# Substitutions in an antibody Fv against a response regulatory domain

The target was a response regulatory domain-containing protein from the Patescibacteria group.

Target sequence: MKVLIIEDDLFFQKFYSTKLTEVGFTADVASDGEQGIAKAREFMPDLIILDIIMPKRDGFGFLEDVAQDEGLKKIPILVFSTLGQEQDVQKALSLGAVGYVNKTFFDFDKLKERIEEAIKAKRP

Starting Fv, with each chain numbered sequentially: VH: QVQLVQSGAEVKKPGASVKVSCKASGYTFTDYFMHWVRQAPGQGLEWMGRITVIRGTTKYAPRLQDRVTMTRDTSTSTVYMELSSLRSEDTAVYYCARLGIISPGYWGQGTTVTVSS VL: DVVMTQSPLSLPVTLGQPASISCKSSQSLDGLFFWGDLNWFQQRPGQSPRRLIYWTSNRLSGVPDRFSGSGSGTDFTLKISRVEAEDVGVYYCMQNNRGSTTFGQGTRLEIK

Backbone model:
């Protein structure tokens, strides 16, 4: 299964890529919401891991752009972000994210299970 | 601060419909889901459905799906719940609620609907 | 359609003693943190419900640390380590799956 990571922080890019590869996923990375759209079209991932705070085009902008793209809007998007206020969580979900996780406190040993559940929840 | 103000109490006959309004203030209306929850006398909470305010898309409890309609008007920051084909067992207090995910939740004051012949 | 079953439905407790409330779901809630998560609400007499715990075990700000949540799969528990007079009310578990929500029947906690 293919996972696209949209994250501007190089440490988190490497960390997610390493963890995903360890459990058998094929991973690619994008550094902002604009590159994220381009990469999603090329890579056609089964799931997207999305950060909200990014330069140029942020995660909310990415969610809006994907919702308008018939080829991309069905790809499940799991938000991993340091933003933890209720408004941010609700906004991400209202824009079509399938889940929201505070990346500081997430148990990454459970990453594979969470990705597989997110893919199943999107598919009937 | 966050306020949810509902329309007043209603008395209805079986077979009629009721439409309850909920006006929101004190927050960005379109960023949140709005839920409707009812509580019959002496009973627990029953979720009726929710609306994604930004798009107007809805999800309803399966038991009520054929009788409930939820809408919103973003120009007045108001959500509506309409329940049709009323029965005596629909007698309850009806709440709009911004339940949230990681917050305590905000509830309207409740609207009493009494269904009697 | 996920059914949430609470036990007990009535829970008389002596002040200062522990209390435990069970919530069982008809389907596993394991999955996405948010969309398979279990919540606990408290409704004090004459008040609107308020969330105490989200994502099974996370206390909201201002909720006393005598409240704790635990569980996974289909079995969840709310514990109060030492019951105080202000804890009187009805407690609901609630699941939320992408906006599809179900409450348990409620557990009435009373001081005996």
């Amino acid at each position: 299964m293919k996972v696209l990571i949209i994250e501007d922080d190089l440490f988190f890019q490497k960390f997610y890529s390493t963890k995903l590869t360890e459990v058998g996923f094929t991973a690619d990375v994008a550094s902002d919401g604009e590159q994220g759209i381009a990469k999603a079209r090329e890579f056609m991932p089964d799931l997207i891991i999305l950060d909200i705070i990014m330069p140029k085009r942020d995660g909310f902008g990415f969610l809006e752009d994907v919702a308008q793209d018939e080829g991309l809007k069905k790809i499940p998007i799991l938000v991993f972000s340091t933003l933890g206020q209720e408004q941010d969580v609700q906004k991400a979900l209202s824009l079509g994210a399938v889940g929201y996780v505070n990346k500081t406190f997430f148990d990454f040993d459970k990453l594979k299970e969470r990705i597989e559940e997110a893919i199943k929840a999107k598919r009937p | 601060q966050v306020q949810l103000v509902q329309s007043g109490a209603e008395v209805k006959k079986p077979g009629a419909s009721v439409k309850v309004s909920c006006k929101a203030s004190g927050y960005t209306f379109t960023d949140y889901f709005m839920h409707w929850v009812r509580q019959a006398p002496g009973q627990g909470l029953e979720w009726m459905g929710r609306i994604t305010v930004i798009r107007g898309t809805t999800k309803y409890a399966p038991r009520l799906q054929d009788r409930v309609t939820m809408t919103r008007d973003t120009s007045t920051s108001t959500v509506y719940m309409e329940l049709s084909s009323l029965r005596s067992e629909d007698t309850a207090v009806y709440y709009c609620a911004r339940l949230g995910i990681i917050s305590p939740g905000y509830w309207g004051q409740g609207t009493t609907v009494t269904v009697s012949s | 359609d996920v059914v949430m079953t609470q036990s007990p439905l009535s829970l008389p407790v002596t002040l200062g003693q522990p209390a435990s409330i069970s919530c069982k779901s008809s389907q596993s809630l394991d999955g996405l943190f948010f969309w398979g998560d279990l919540n606990w609400f408290q409704q004090r007499p004459g008040q609107s419900p308020r969330r105490l715990i989200y994502w099974t075990s996370n206390r909201l700000s201002g909720v006393p640390d005598r409240f704790s949540g635990s569980g996974s799969g289909t079995d969840f528990t709310l514990k109060i380590s030492r019951v105080e007079a202000e804890d009187v009310g009805v407690y609901y578990c609630m699941q939320n799956n992408r906006g599809s929500t179900t409450f348990g029947q409620g557990t009435r906690l009373e001081i005996k």

All structures and binding effects described here were computed predictions, and none was measured.

## 1. Heavy Ile102 to His

Changing heavy Ile102 to His was predicted to weaken binding relative to the starting design. In CDR-H3, the isoleucine had rested against target Gln85 and Glu86 while its backbone hydrogen-bonded to Glu86. Histidine kept the Glu86 contacts and added a hydrogen bond to the target Gly84 backbone, but it left Gln85, and heavy Ser103 stopped packing against Glu86. The new bond, even with some added packing elsewhere, apparently did not compensate.

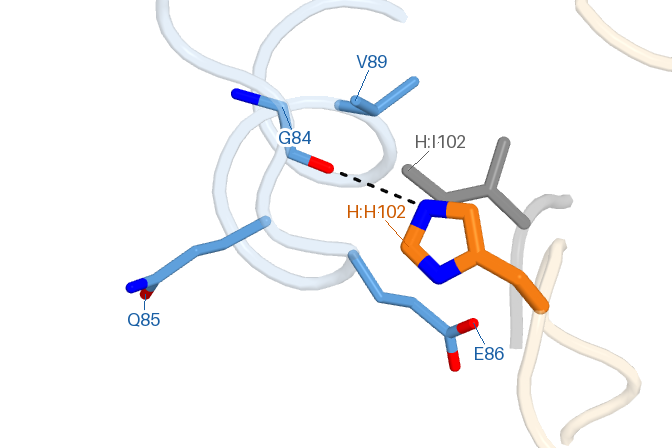
Heavy Ile102 to His beside target Gly84, Gln85 and Glu86, with the old side chain gray, the new one orange and target residues blue. Dashes in these pictures mark polar contacts in a single prediction; only those that persist from model to model count as bonds in the text.

## 2. Heavy Phe33 to Ser, light Leu32 to Asn

With heavy Phe33 to Ser and light Leu32 to Asn, predicted affinity was far lower. The phenylalanine had covered target Leu93 and Ser94, whereas the leucine had only grazed target Arg114 and Glu117. The variant could not be placed reliably on the target, so losing the aromatic ring was a plausible but unproven cause.

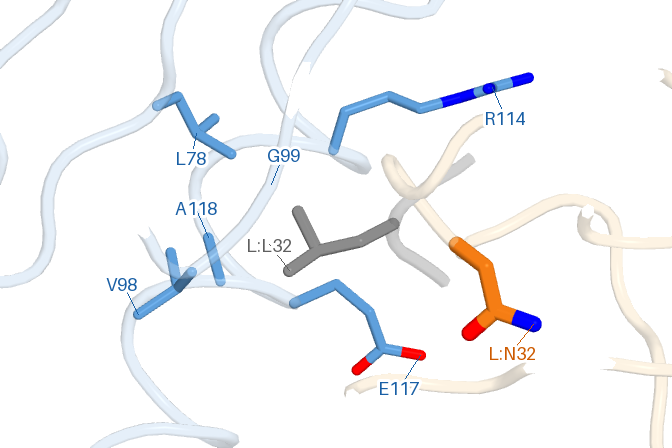
Light Leu32 to Asn near target Val98, Arg114 and Glu117.

## 3. Heavy Asp31 to Asn, heavy Ile54 to Asn

Heavy Asp31 to Asn and heavy Ile54 to Asn together gave a poorer predicted binder. Asp31, in CDR-H1, had hydrogen-bonded to target Gln87 and, through its backbone, to Lys91 and Ser94. Its replacement retained only packing against Lys91. In CDR-H2, Asn54 gained a hydrogen bond to the target Ser94 backbone, which seemingly did not offset those losses. The starting sequence remained the working design.

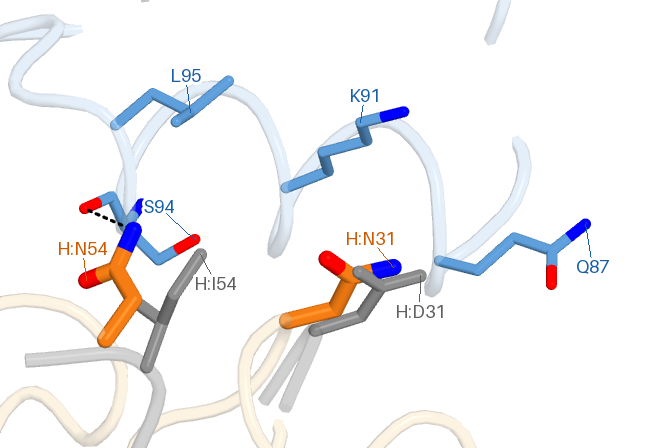
Heavy Asp31 to Asn and Ile54 to Asn with target Gln87, Lys91 and Ser94.

## 4. Heavy Arg55 to Leu

The single substitution heavy Arg55 to Leu was predicted to strengthen binding. The CDR-H2 arginine had found no lasting partner, but leucine settled against target Ala67 and Leu95, and neighbouring heavy Ile54 now reached Leu95 too. A nonpolar side chain probably suited this small hydrophobic patch better than a long, charged one. This became the working design.

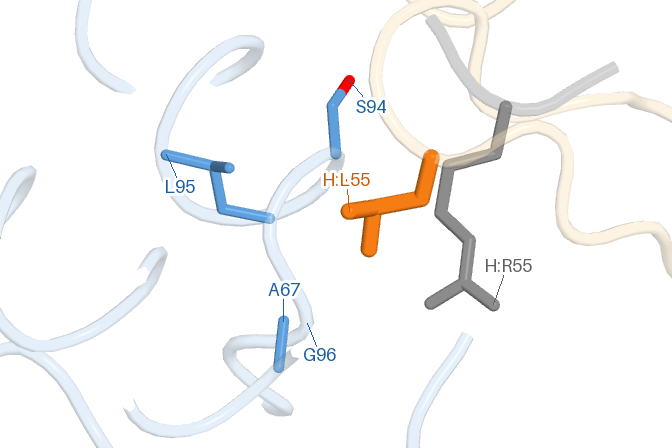
Heavy Arg55 to Leu beside target Ala67 and Leu95.

## 5. Heavy Tyr32 to Phe, heavy Ile102 to Glu

Pairing heavy Tyr32 to Phe with heavy Ile102 to Glu was expected to hurt. Phenylalanine lay against target Gln87 and Gln90 as tyrosine had. Glu102 preserved the backbone hydrogen bond to target Glu86 but not the packing, and heavy Phe33 lost its backbone bond to target Gln90. Either loss could have contributed, and the pair was set aside.

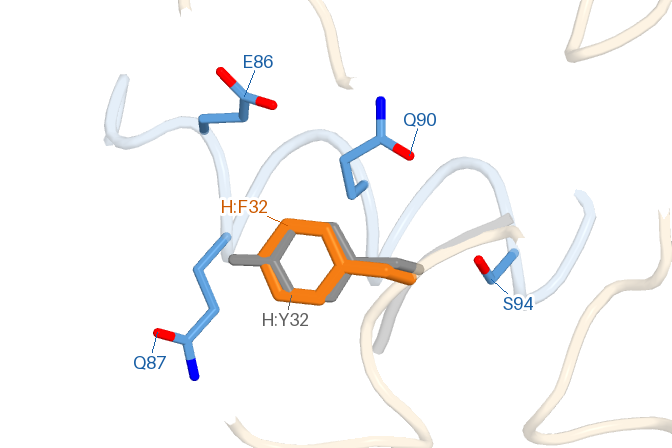
Heavy Tyr32 to Phe near target Gln87 and Gln90.

## 6. Heavy Asp31 to Ser, light Gly31 to Leu, light Phe34 to His

Predicted affinity was lower for the combination of heavy Asp31 to Ser, light Gly31 to Leu and light Phe34 to His. Serine maintained the main-chain bond to target Lys91 but gave up the packing there and the hydrogen bond to Gln87. In CDR-L1, His34 lost the phenylalanine's contact with target Val101, and Leu31 found nothing to hold. As in design 3, removing heavy Asp31 accompanied a decline, although neither design isolated it.

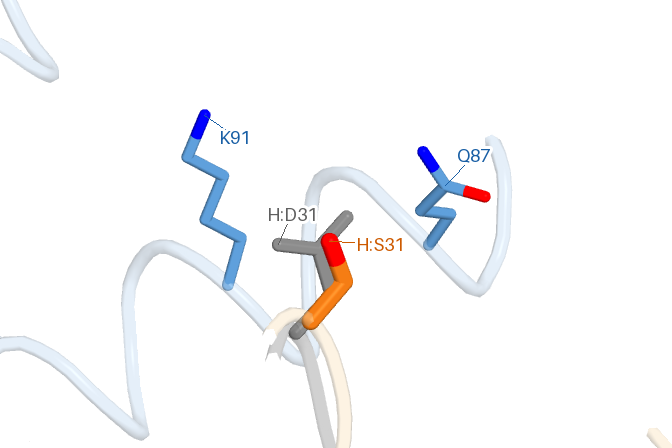
Heavy Asp31 to Ser with target Gln87 and Lys91.

## 7. Heavy Arg50 to Tyr, heavy Thr57 to Leu

The design carrying heavy Arg50 to Tyr and heavy Thr57 to Leu was a much poorer predicted binder. Neither original CDR-H2 residue had consistently touched the target, and afterwards Leu57 merely brushed target Pro124. The contacts did not explain so large a drop.

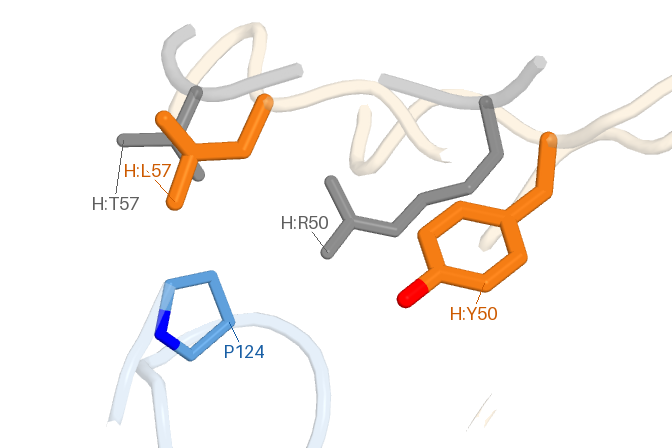
Heavy Arg50 to Tyr and Thr57 to Leu with target Pro124.

## 8. Heavy Tyr32 to Phe, heavy Thr52 to Ser

Heavy Tyr32 to Phe, this time with heavy Thr52 to Ser, was expected to help. The ring again met target Gln87 and Gln90 without needing its hydroxyl. Ser52 stayed against target Ser94 and added a hydrogen bond to its backbone, perhaps because an unbranched side chain could orient its hydroxyl more freely. Heavy Phe33 lost its backbone bond to target Gln90, as in design 5, so that loss was evidently tolerable here. Both substitutions entered the working design, their separate contributions unresolved.

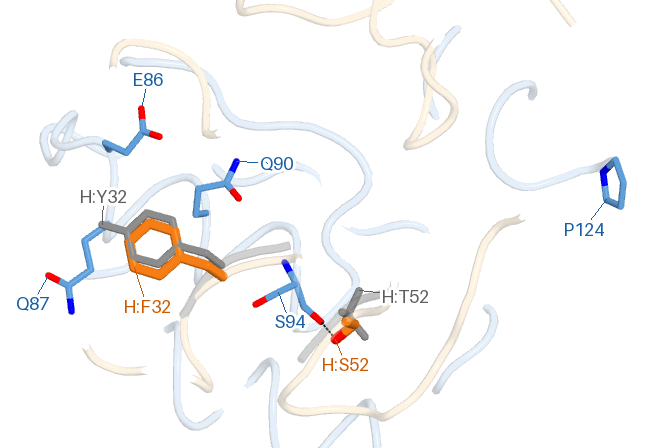
Heavy Tyr32 to Phe and Thr52 to Ser alongside target Gln87, Gln90 and Ser94.

## 9. Heavy Ile102 to Glu, heavy Pro104 to Phe, light Leu60 to Val

Binding was predicted to weaken with heavy Ile102 to Glu, heavy Pro104 to Phe and light Leu60 to Val. The glutamate kept the backbone bond to target Glu86 but replaced nonpolar packing with a nearby negative charge, a likely source of repulsion. The other substituted positions stayed out of steady contact. At target Ser94, heavy Phe33 gained a backbone hydrogen bond while heavy Ser52 lost its packing.

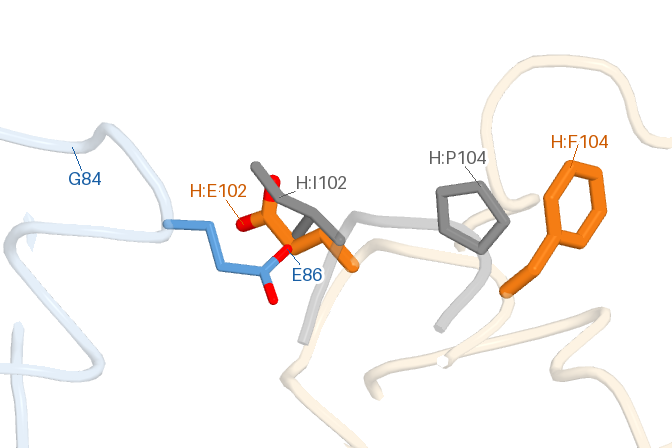
Heavy Ile102 to Glu and Pro104 to Phe with target Gly84 and Glu86.

## 10. Heavy Phe32 to Leu, heavy Phe33 to Tyr

Heavy Phe32 to Leu plus heavy Phe33 to Tyr was expected to hurt severely. These adjacent rings had lain along a target helix, Phe32 over its Gln87 and Gln90, and Phe33 over its Leu93 and Ser94. No trustworthy complex emerged for the variant. The fit may have depended on ring shape, but the lost ring and the added hydroxyl could not be judged separately.

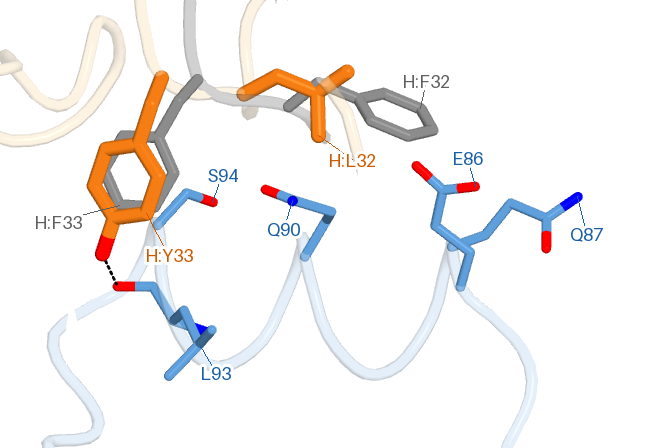
Heavy Phe32 to Leu and Phe33 to Tyr near target Gln87, Gln90, Leu93 and Ser94.

## 11. Heavy Thr57 to Asn, heavy Ile102 to Glu

Combining heavy Thr57 to Asn with heavy Ile102 to Glu left predicted affinity much lower. Heavy position 57 had no persistent target contact with either side chain. Glu102 again held target Glu86 through its backbone alone, and a new backbone bond from heavy Phe33 to target Ser94 did not rescue the design.

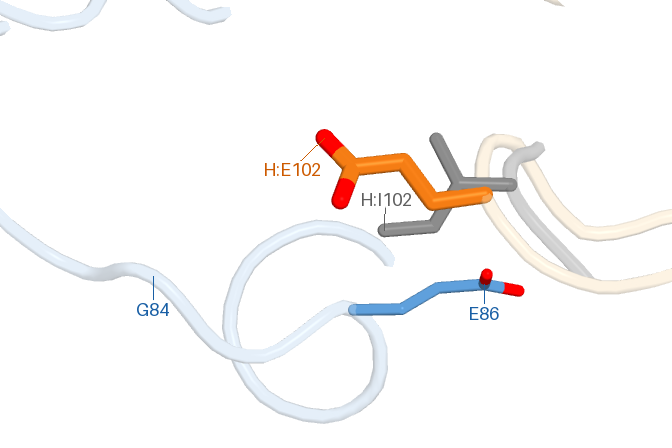
Heavy Ile102 to Glu near target Gly84 and Glu86.

## 12. Heavy Ile102 to Glu

On its own, heavy Ile102 to Glu was predicted to weaken binding greatly. The backbone hydrogen bond to target Glu86 survived, while the packing against it disappeared. This isolated the substitution as costly in the working design from step 8, plausibly because it traded a nonpolar contact for a carboxylate near an acidic target residue.

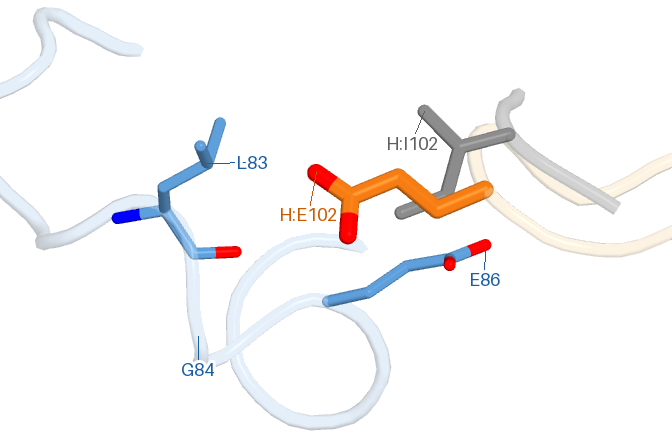
Heavy Ile102 to Glu with target Leu83, Gly84 and Glu86.

## 13. Heavy Gly100 to His, heavy Ile101 to Tyr, light Phe34 to Gln

Heavy Gly100 to His, heavy Ile101 to Tyr and light Phe34 to Gln produced a far poorer predicted binder. Previously, the glycine had skimmed target Glu86 and Gln90, the isoleucine backbone had bonded to Glu86, and the phenylalanine had leaned on target Phe106. Bulkier CDR-H3 residues may have crowded the helix, but the new binding orientation was too uncertain to tell.

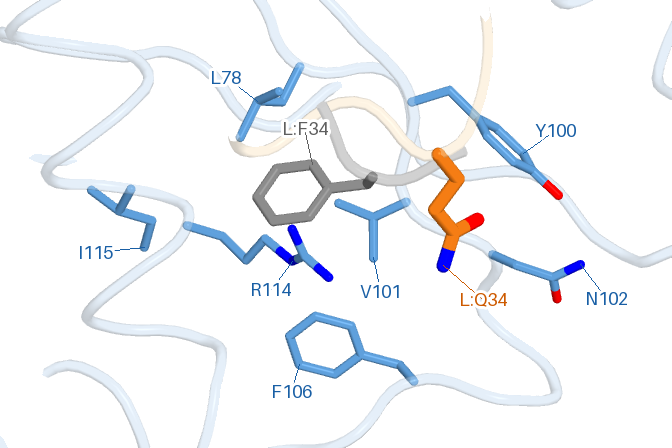
Light Phe34 to Gln among target Val101, Phe106 and Arg114.

## 14. Light Asp37 to Gly

Light Asp37 to Gly left predicted affinity essentially unchanged. Neither residue at this CDR-L1 position engaged the target steadily, consistent with the neutral result. The working design kept its aspartate.

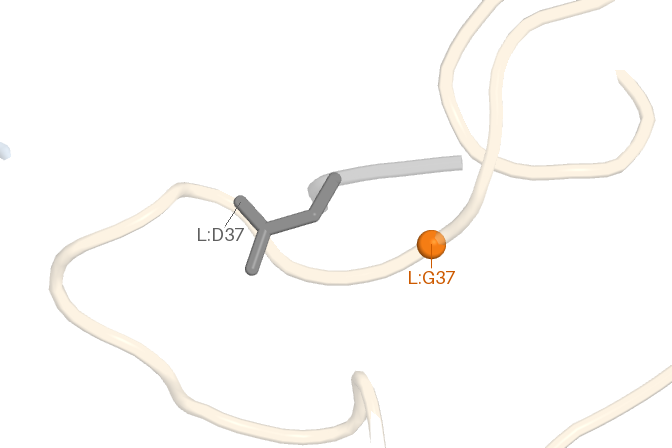
Light Asp37 to Gly, with the old binder laid onto the new pose and no target residue close enough to draw.

## 15. Heavy Ile102 to Glu, heavy Gly105 to Asp, light Asp37 to Gly

With heavy Ile102 to Glu, heavy Gly105 to Asp and light Asp37 to Gly, predicted affinity was higher. Glu102 still offered only its backbone bond to target Glu86, and neither of the other new residues made lasting contact. Elsewhere, backbone hydrogen bonds formed from heavy Phe33 to target Ser94 and from heavy Leu99 to target Gln90.

The Phe33 bond had also appeared in designs 9 and 11, making the Leu99 bond the more distinctive change. Since Glu102 alone had been costly and light Gly37 neutral, heavy Asp105 or the combination may have repositioned CDR-H3. All three substitutions were carried into the working design.

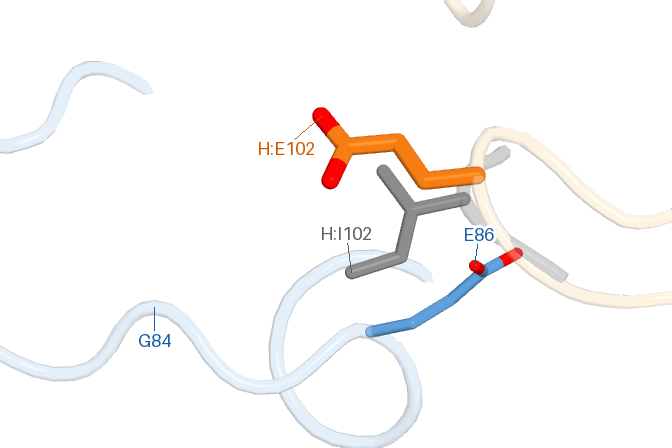
Heavy Ile102 to Glu beside target Gly84 and Glu86.

## 16. Heavy Phe33 to Asp, heavy Ile54 to Tyr, light Leu32 to Lys

Together, heavy Phe33 to Asp, heavy Ile54 to Tyr and light Leu32 to Lys were expected to hurt badly. Asp33 abandoned target Leu93 and scarcely reached Ser94, while heavy Asp31 lost its hold on target Gln87. Tyr54 preserved the packing against target Ser94 and Leu95. Lys32 formed a salt bridge with target Glu117, and other contacts appeared at target Tyr100 and Glu117, but these gains apparently could not replace the CDR-H1 grip on the helix.

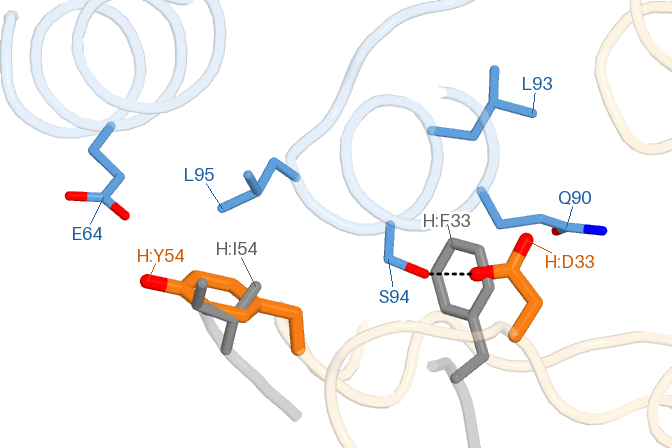
Heavy Phe33 to Asp and Ile54 to Tyr with target Leu93, Ser94 and Leu95.

## 17. Heavy Ile54 to His, heavy Leu55 to Met, heavy Ile101 to His

The heavy-chain substitutions Ile54 to His, Leu55 to Met and Ile101 to His were predicted to weaken binding sharply. Both CDR-H2 residues still touched target Leu95, but their packing against Ser94 and Ala67 was gone. His101 added hydrogen bonds to target Glu86 and Gln90, while heavy Phe33 and Ser103 lost their backbone bonds to target Ser94 and Glu86, respectively. The new polar contacts seemed a poor exchange for the previous fit.

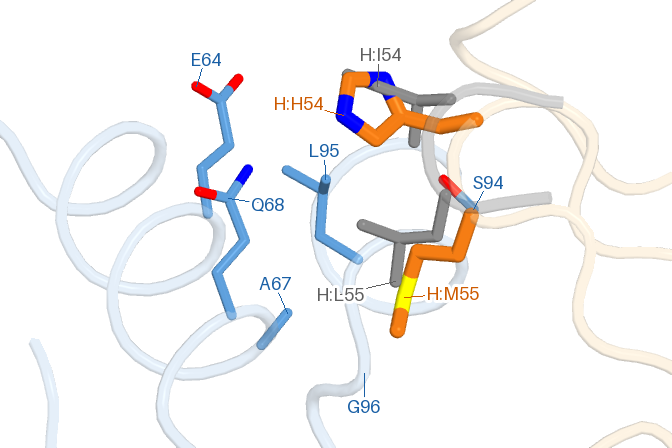
Heavy Ile54 to His and Leu55 to Met near target Ala67, Ser94 and Leu95.

## The final design and what the target favored

Design 15 was the best overall and a far better predicted binder than the start. It carried heavy Tyr32 to Phe, Thr52 to Ser, Arg55 to Leu, Ile102 to Glu and Gly105 to Asp, plus light Asp37 to Gly.

Final Fv: VH: QVQLVQSGAEVKKPGASVKVSCKASGYTFTDFFMHWVRQAPGQGLEWMGRISVILGTTKYAPRLQDRVTMTRDTSTSTVYMELSSLRSEDTAVYYCARLGIESPDYWGQGTTVTVSS VL: DVVMTQSPLSLPVTLGQPASISCKSSQSLDGLFFWGGLNWFQQRPGQSPRRLIYWTSNRLSGVPDRFSGSGSGTDFTLKISRVEAEDVGVYYCMQNNRGSTTFGQGTRLEIK

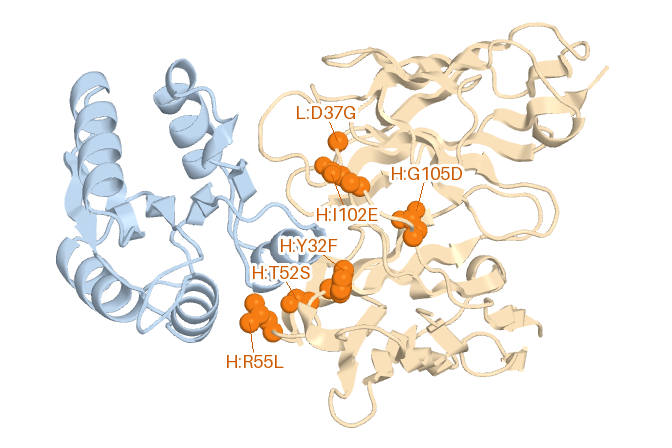
The whole final complex, with the target pale blue, the binder pale orange and side chains that differ from the start as orange spheres.

The predictions favored a heavy-chain grip along the target helix from Glu86 to Leu95. In CDR-H1, that meant an aspartate at 31 to bond with target Gln87, and phenylalanines at 32 and 33 to cover target Gln87, Gln90, Leu93 and Ser94. Light Trp35 added aromatic packing against target Leu93. In CDR-H2, they favored a small hydroxyl side chain at 52 for the target Ser94 backbone and aliphatic residues at 54 and 55 for the patch around target Ala67 and Leu95. Heavy Leu55 was the only gain shown in isolation.

CDR-H3 held target Glu86 and Gln90 mainly through the backbone of heavy residues 99 and 101 to 103, assisted by the Ser103 hydroxyl. At heavy 102, isoleucine was preferred over histidine or glutamate in single substitutions, and glutamate featured in a gain only alongside heavy Asp105 and light Gly37.

The predictions disfavored combinations that replaced heavy Asp31 or Phe33, made heavy 54 more polar, or put rings at heavy 100 and 101. An extra hydrogen bond or peripheral salt bridge was generally not expected to repay lost packing and backbone bonds along the helix.